The target is the tail assembly chaperone from Mudcatvirus.

Target sequence: MFKTMRYIKAGIKESWRKERETYPATYKQMDQVKDLIGTMGKVVPLIVISQVKRPSEKMMNRIDSLINHGNQIIEDMDALEPEYKIEREAARIRTEELKAERRARKGK

Starting nanobody, numbered sequentially along the chain: QLQLVESGGGLVQAGGSMRLSCAASGSIILQLMGWHRQAPGKQRELVAAILLAVTSYDDSVKGRFTISRDNTKNTVYLQMNSLKVEDTAVYYCARLRYSNNKVDYWGQGTQVTVSS

Computed backbone of the complex, before any changes:
């Protein structure tokens, strides 16, 4: 049982590594989206609080930092978009090739 | 680098309305955007600002001016109603810092002239 689970974990880890190596822009954008969502979850409440009470200098600087970080993510995503689109087309083509191979095997 | 291009200025009679537009070269969804104005011989002053859904106005324009944005067009608007001669100025679109209202980027400006 434990040896089999180690092989399954190793196979899953190798599959994930190979997928990231094949589609580096796709996985980078997924990470960027997660970071952007996390950044928005931190900055929006601070902006809301600042409408109710005067923010400290520390809070204002933190809001600026989070805004700058979020905007950097957006710029990086925009710069990566051409590579991302190439990867998505390659993945679509591979999917169609796999479907054609399955049809060919069924006809044998 | 965000580039800002203003349009919509011109001559208008007092009591009239005018809408300014500011087209940005990139996403404005998480940008603190504002309109400033500079009358002859005066300092440039912040008129209106917008971040996400939050807006802020100078007391002299409250109830008459409305800042808004269209994120799909990357455009910020300033709707100016009930215009007064004292609103005559060059209006600048700007991207600001939250902490100190420093301007990171300015547009070229558009002249608004209100005649009596």

All structures and binding outcomes described here come from computation, and none has been measured.

The first variant carries S99Y in the nanobody's CDR3, where the serine rests against target M60 and hydrogen-bonds to target D64 through both side chain and backbone. The mutation is computed to be unfavorable, so the starting design remains the reference. The variant cannot be placed reliably on the target. A tyrosine probably holds its hydroxyl too far out to replace the serine's short link to the carboxylate.

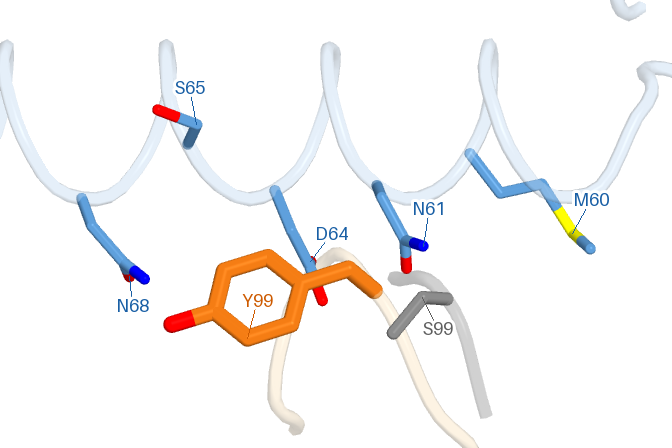
S99Y is laid onto the earlier design's pose near target M60, D64 and N68, with the old side chain gray, the new one orange and target residues blue. These views use one predicted model apiece and draw its polar contacts as dashes; the description keeps to bonds found in a majority of the models.

Q31Y+L52G alters CDR1 and CDR2 together. Binder Q31 hydrogen-bonds to target N71, while binder L52 grazes target M40, V44 and I47. The pair is predicted to bind more weakly than the reference and yields no dependable pose. Losing the polar contact or stripping a leucine from beside a hydrophobic patch could each be responsible.

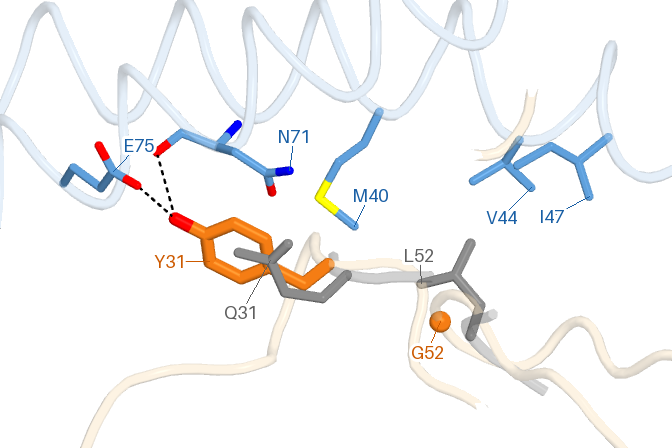
Q31Y+L52G is shown with target M40, V44, I47 and N71.

Y98A replaces a CDR3 tyrosine that lies against target I63, hydrogen-bonds to target S50 and makes a backbone hydrogen bond to target D64. This is expected to reduce affinity. The modelled placement becomes uncertain, plausibly because a methyl group cannot cover the helical surface that the ring occupied.

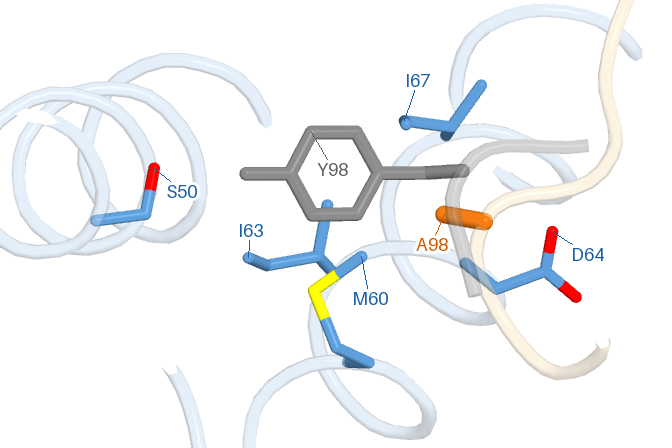
Y98A is shown among target S50, I63, D64 and I67.

S56N changes a CDR2 serine that has no stable contact with the target. The variant is predicted to bind better and becomes the reference. The asparagine makes no lasting contact either, so the contacts do not explain the gain.

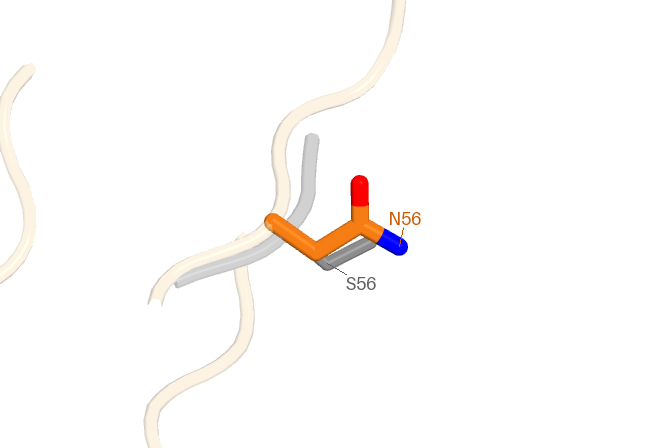
S56N is shown with no target residue near enough to draw.

Q31L+D104L puts leucines in place of CDR1 Q31, which in the current reference only brushes target N71, and CDR3 D104, which has no steady partner on the target. The combination is computed to be favorable, and both mutations are carried forward. L31 still only brushes N71, and L104 does not engage the target. Elsewhere, binder R97 now meets target D64 and binder Y98 meets target I67. CDR3 may be seated better, though neither mutation can be credited alone.

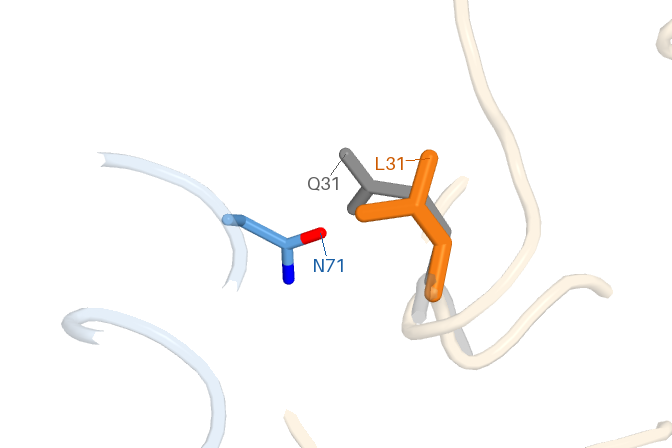
Q31L is shown beside target N71.

V54H exchanges the CDR2 valine that sits against target Q51. The variant is predicted to bind much more weakly, and no trustworthy pose emerges. The larger, more polar imidazole may not fit where a compact aliphatic group meets the helix.

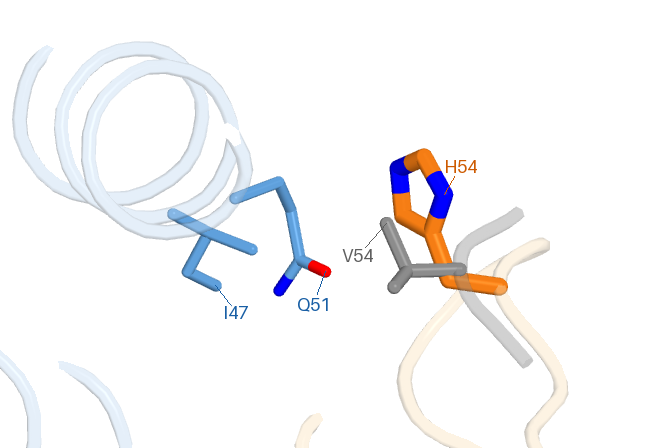
V54H is shown with target I47 and Q51.

A53G removes the methyl group of the neighboring CDR2 alanine, which makes no consistent target contact. Predicted binding is essentially unchanged, and the reference keeps its alanine. Glycine also stays out of contact, suggesting that the methyl contributes little.

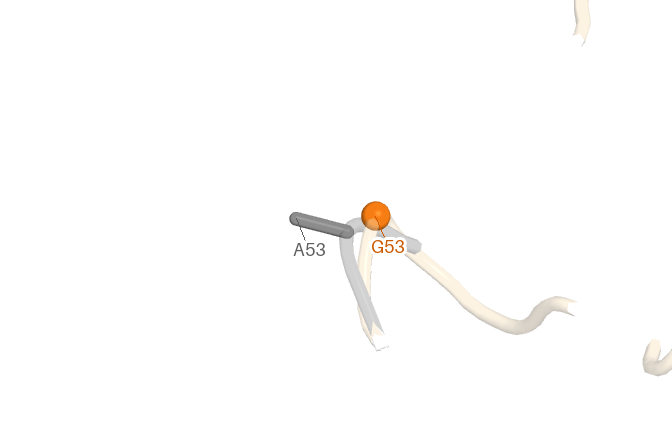
A53G is shown without target residues, none being close enough to draw.

S27F substitutes a CDR1 serine that lightly touches target I74. The mutation is computed to be strongly unfavorable, leaving the complex without a reliable arrangement. Although phenylalanine is chemically suited to an isoleucine neighbor, there may be no room for it here, or the loop may depend on serine for its shape.

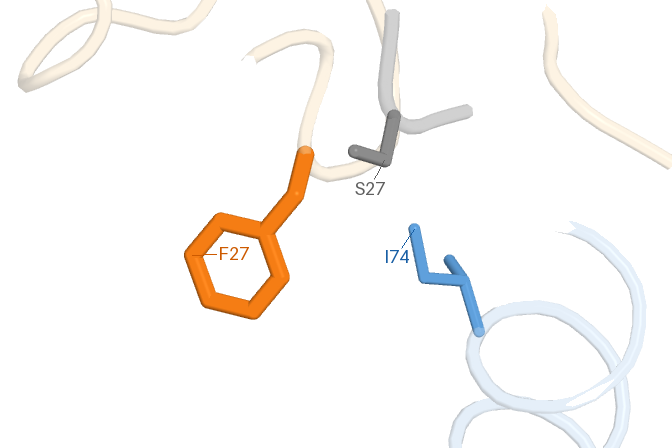
S27F is shown next to target I74.

L31I swaps the CDR1 leucine that skims target N71 for its isomer. This is expected to enhance affinity, and the variant becomes the reference. Isoleucine makes the same marginal contact, so no new interaction accounts for the result. Branching closer to the backbone might help steady the loop.

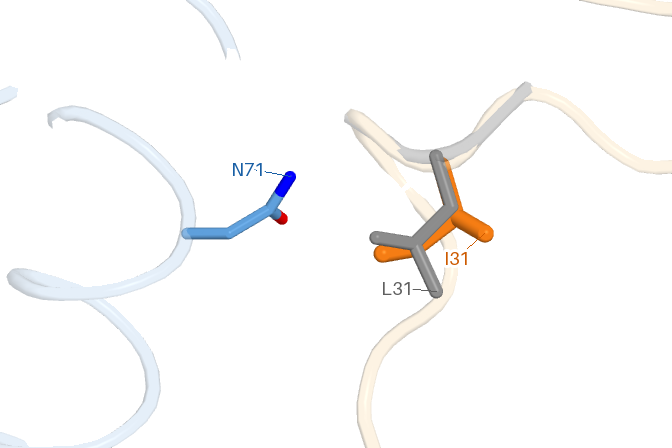
L31I is shown alongside target N71.

L30N changes a CDR1 leucine that nestles against target M40, I67 and G70 while its backbone hydrogen-bonds to target N71. The variant is predicted to bind far worse and has no well-defined pose. Asparagine is not much smaller than leucine, so the likely problem is a polar amide in a largely nonpolar site.

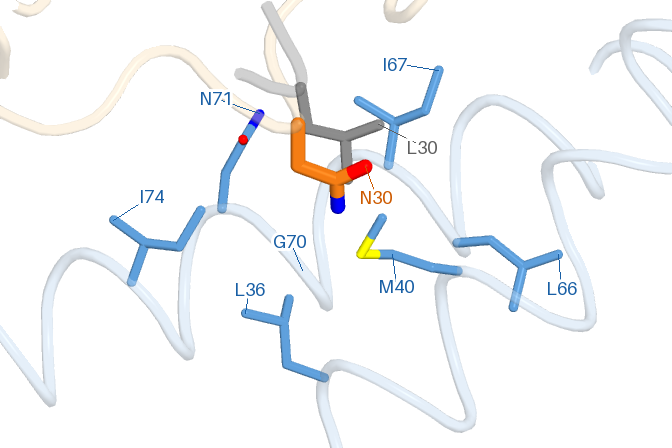
L30N is shown amid target M40, I67, G70 and N71.

L51I rearranges the branching of the CDR2 leucine that contacts target I47. Affinity is expected to stay about level, and the mutation is not kept. Isoleucine preserves the contact, while binder Y98 additionally reaches target I47 and M60 without evident benefit. Either aliphatic shape appears to serve here.

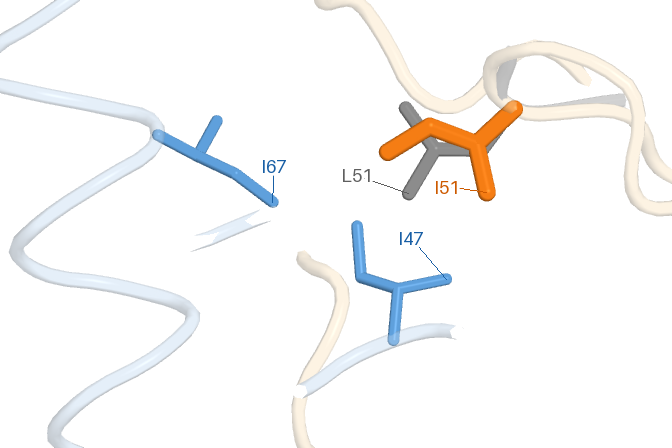
L51I is shown with target I47 and I67.

I31D introduces a carboxylate where the CDR1 isoleucine makes glancing contact with target N71. The mutation is expected to reduce affinity sharply. The aspartate hydrogen-bonds to N71, binder L51 reaches target I67, and binder Y98 gains contact with target M60 and a hydrogen bond to target S50. However, binder L30 loses both its contact with I67 and its backbone bond to N71. Disturbing L30, along with the cost of drawing a charge partly out of water, probably outweighs the added interactions.

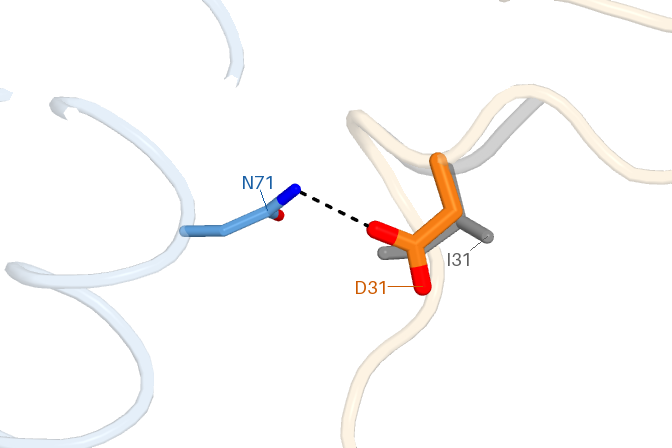
I31D is shown near target N71.

L30Y+Y98H alters both the CDR1 leucine lodged against target M40, I67 and G70 and the CDR3 tyrosine, which in this reference lies on target I63 and I67 with a backbone bond to target D64. The pair is computed to be highly unfavorable, and its binding geometry is unresolved. Tyrosine may crowd the leucine's site, and histidine offers less nonpolar surface at position 98, but their effects cannot be separated.

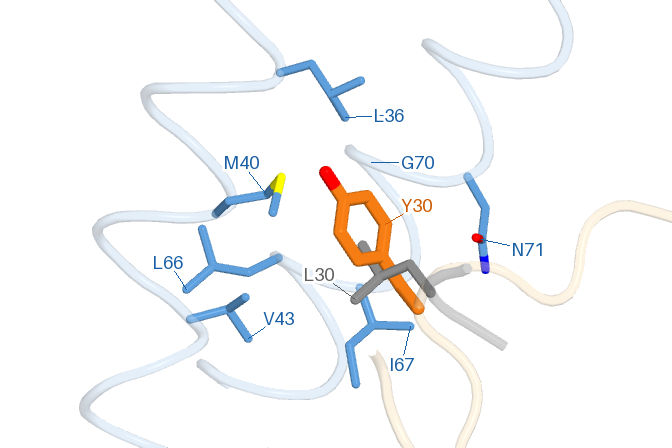
L30Y is shown among target M40, V43, I67 and G70.

I31Y+R97H replaces the CDR1 isoleucine at the edge of target N71 and the CDR3 arginine that leans on target D64. This variant is predicted to bind much worse, with no credible placement. Histidine is shorter than arginine and mostly neutral, so it is probably a poorer partner for the aspartate. Tyrosine at position 31 also featured in an earlier unfavorable pair, but neither variant isolates it.

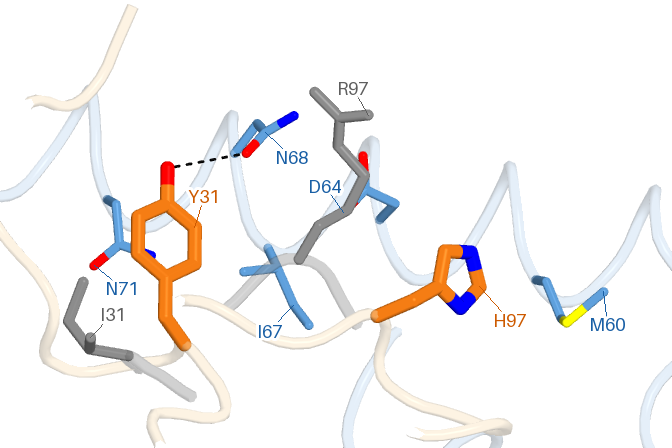
I31Y+R97H is shown with target M60, D64, I67 and N71.

L30H+Y98V changes the leucine facing target M40, I67 and G70 together with the tyrosine covering target I63 and I67. The mutations are expected to reduce affinity greatly, and no reliable pose is found. A polar ring at position 30 and a shortened side chain at 98 could each weaken hydrophobic packing, in keeping with L30N and Y98A.

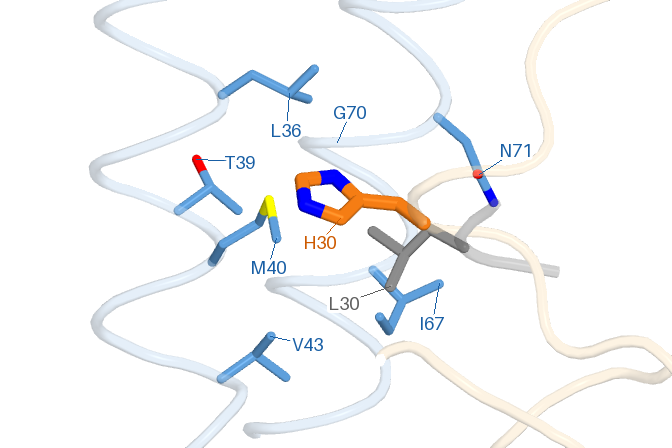
L30H is shown near target M40, V43, I67 and G70.

Y98M puts a flexible, nonpolar side chain in place of the CDR3 ring that meets target I63 and I67. The variant is predicted to bind far more weakly and cannot be positioned with confidence. Hydrophobicity alone seems insufficient, and the tyrosine's flat shape, its hydroxyl or both may matter.

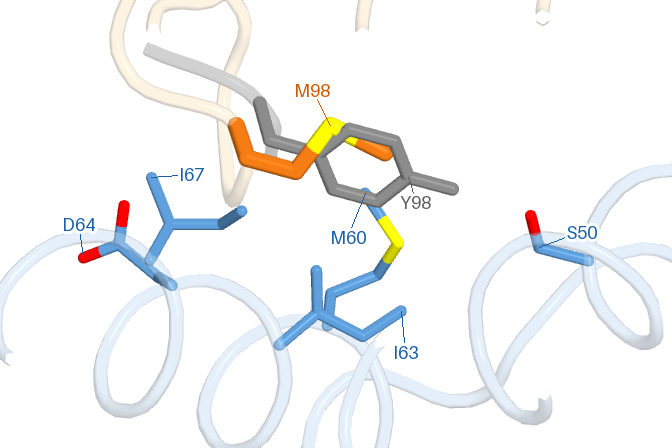
Y98M is shown with target S50, M60, I63 and I67.

The best design overall is the reference established by L31I, which differs from the start by Q31I+S56N+D104L. It is predicted to bind far more tightly than the starting nanobody, and its modelled interface is of moderate confidence.

Final sequence: QLQLVESGGGLVQAGGSMRLSCAASGSIILILMGWHRQAPGKQRELVAAILLAVTNYDDSVKGRFTISRDNTKNTVYLQMNSLKVEDTAVYYCARLRYSNNKVLYWGQGTQVTVSS

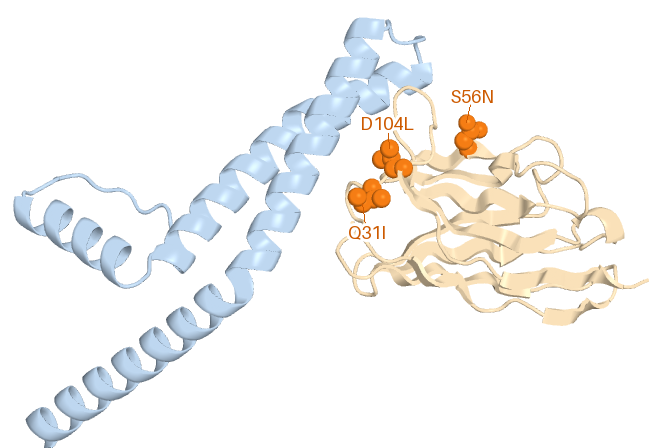
The whole final complex is shown with the target pale blue, the binder pale orange and the side chains that differ from the start as orange spheres.

The predictions favor a binder that covers this target's helices with well-fitted hydrophobic side chains and hydrogen-bonds to target D64 and N71. In CDR1, that means leucine at 30 against target M40, I67 and G70, with its backbone bond to N71 intact. In CDR2, it means leucine or isoleucine at 51 against target I47 and a compact valine at 54 against target Q51. In CDR3, the favored arrangement has tyrosine at 98 over target I63 and I67 and a small serine at 99, both bonded to D64. Arginine at 97 also meets D64, although its contribution is not tested alone.

Around this core, the models prefer isoleucine at binder position 31 and asparagine at 56, while leucine at 104 is supported only as part of a pair. They argue against polar replacements at 30, a negative charge at 31, bulky rings at 27, 54 or 99, and giving up the tyrosine at 98.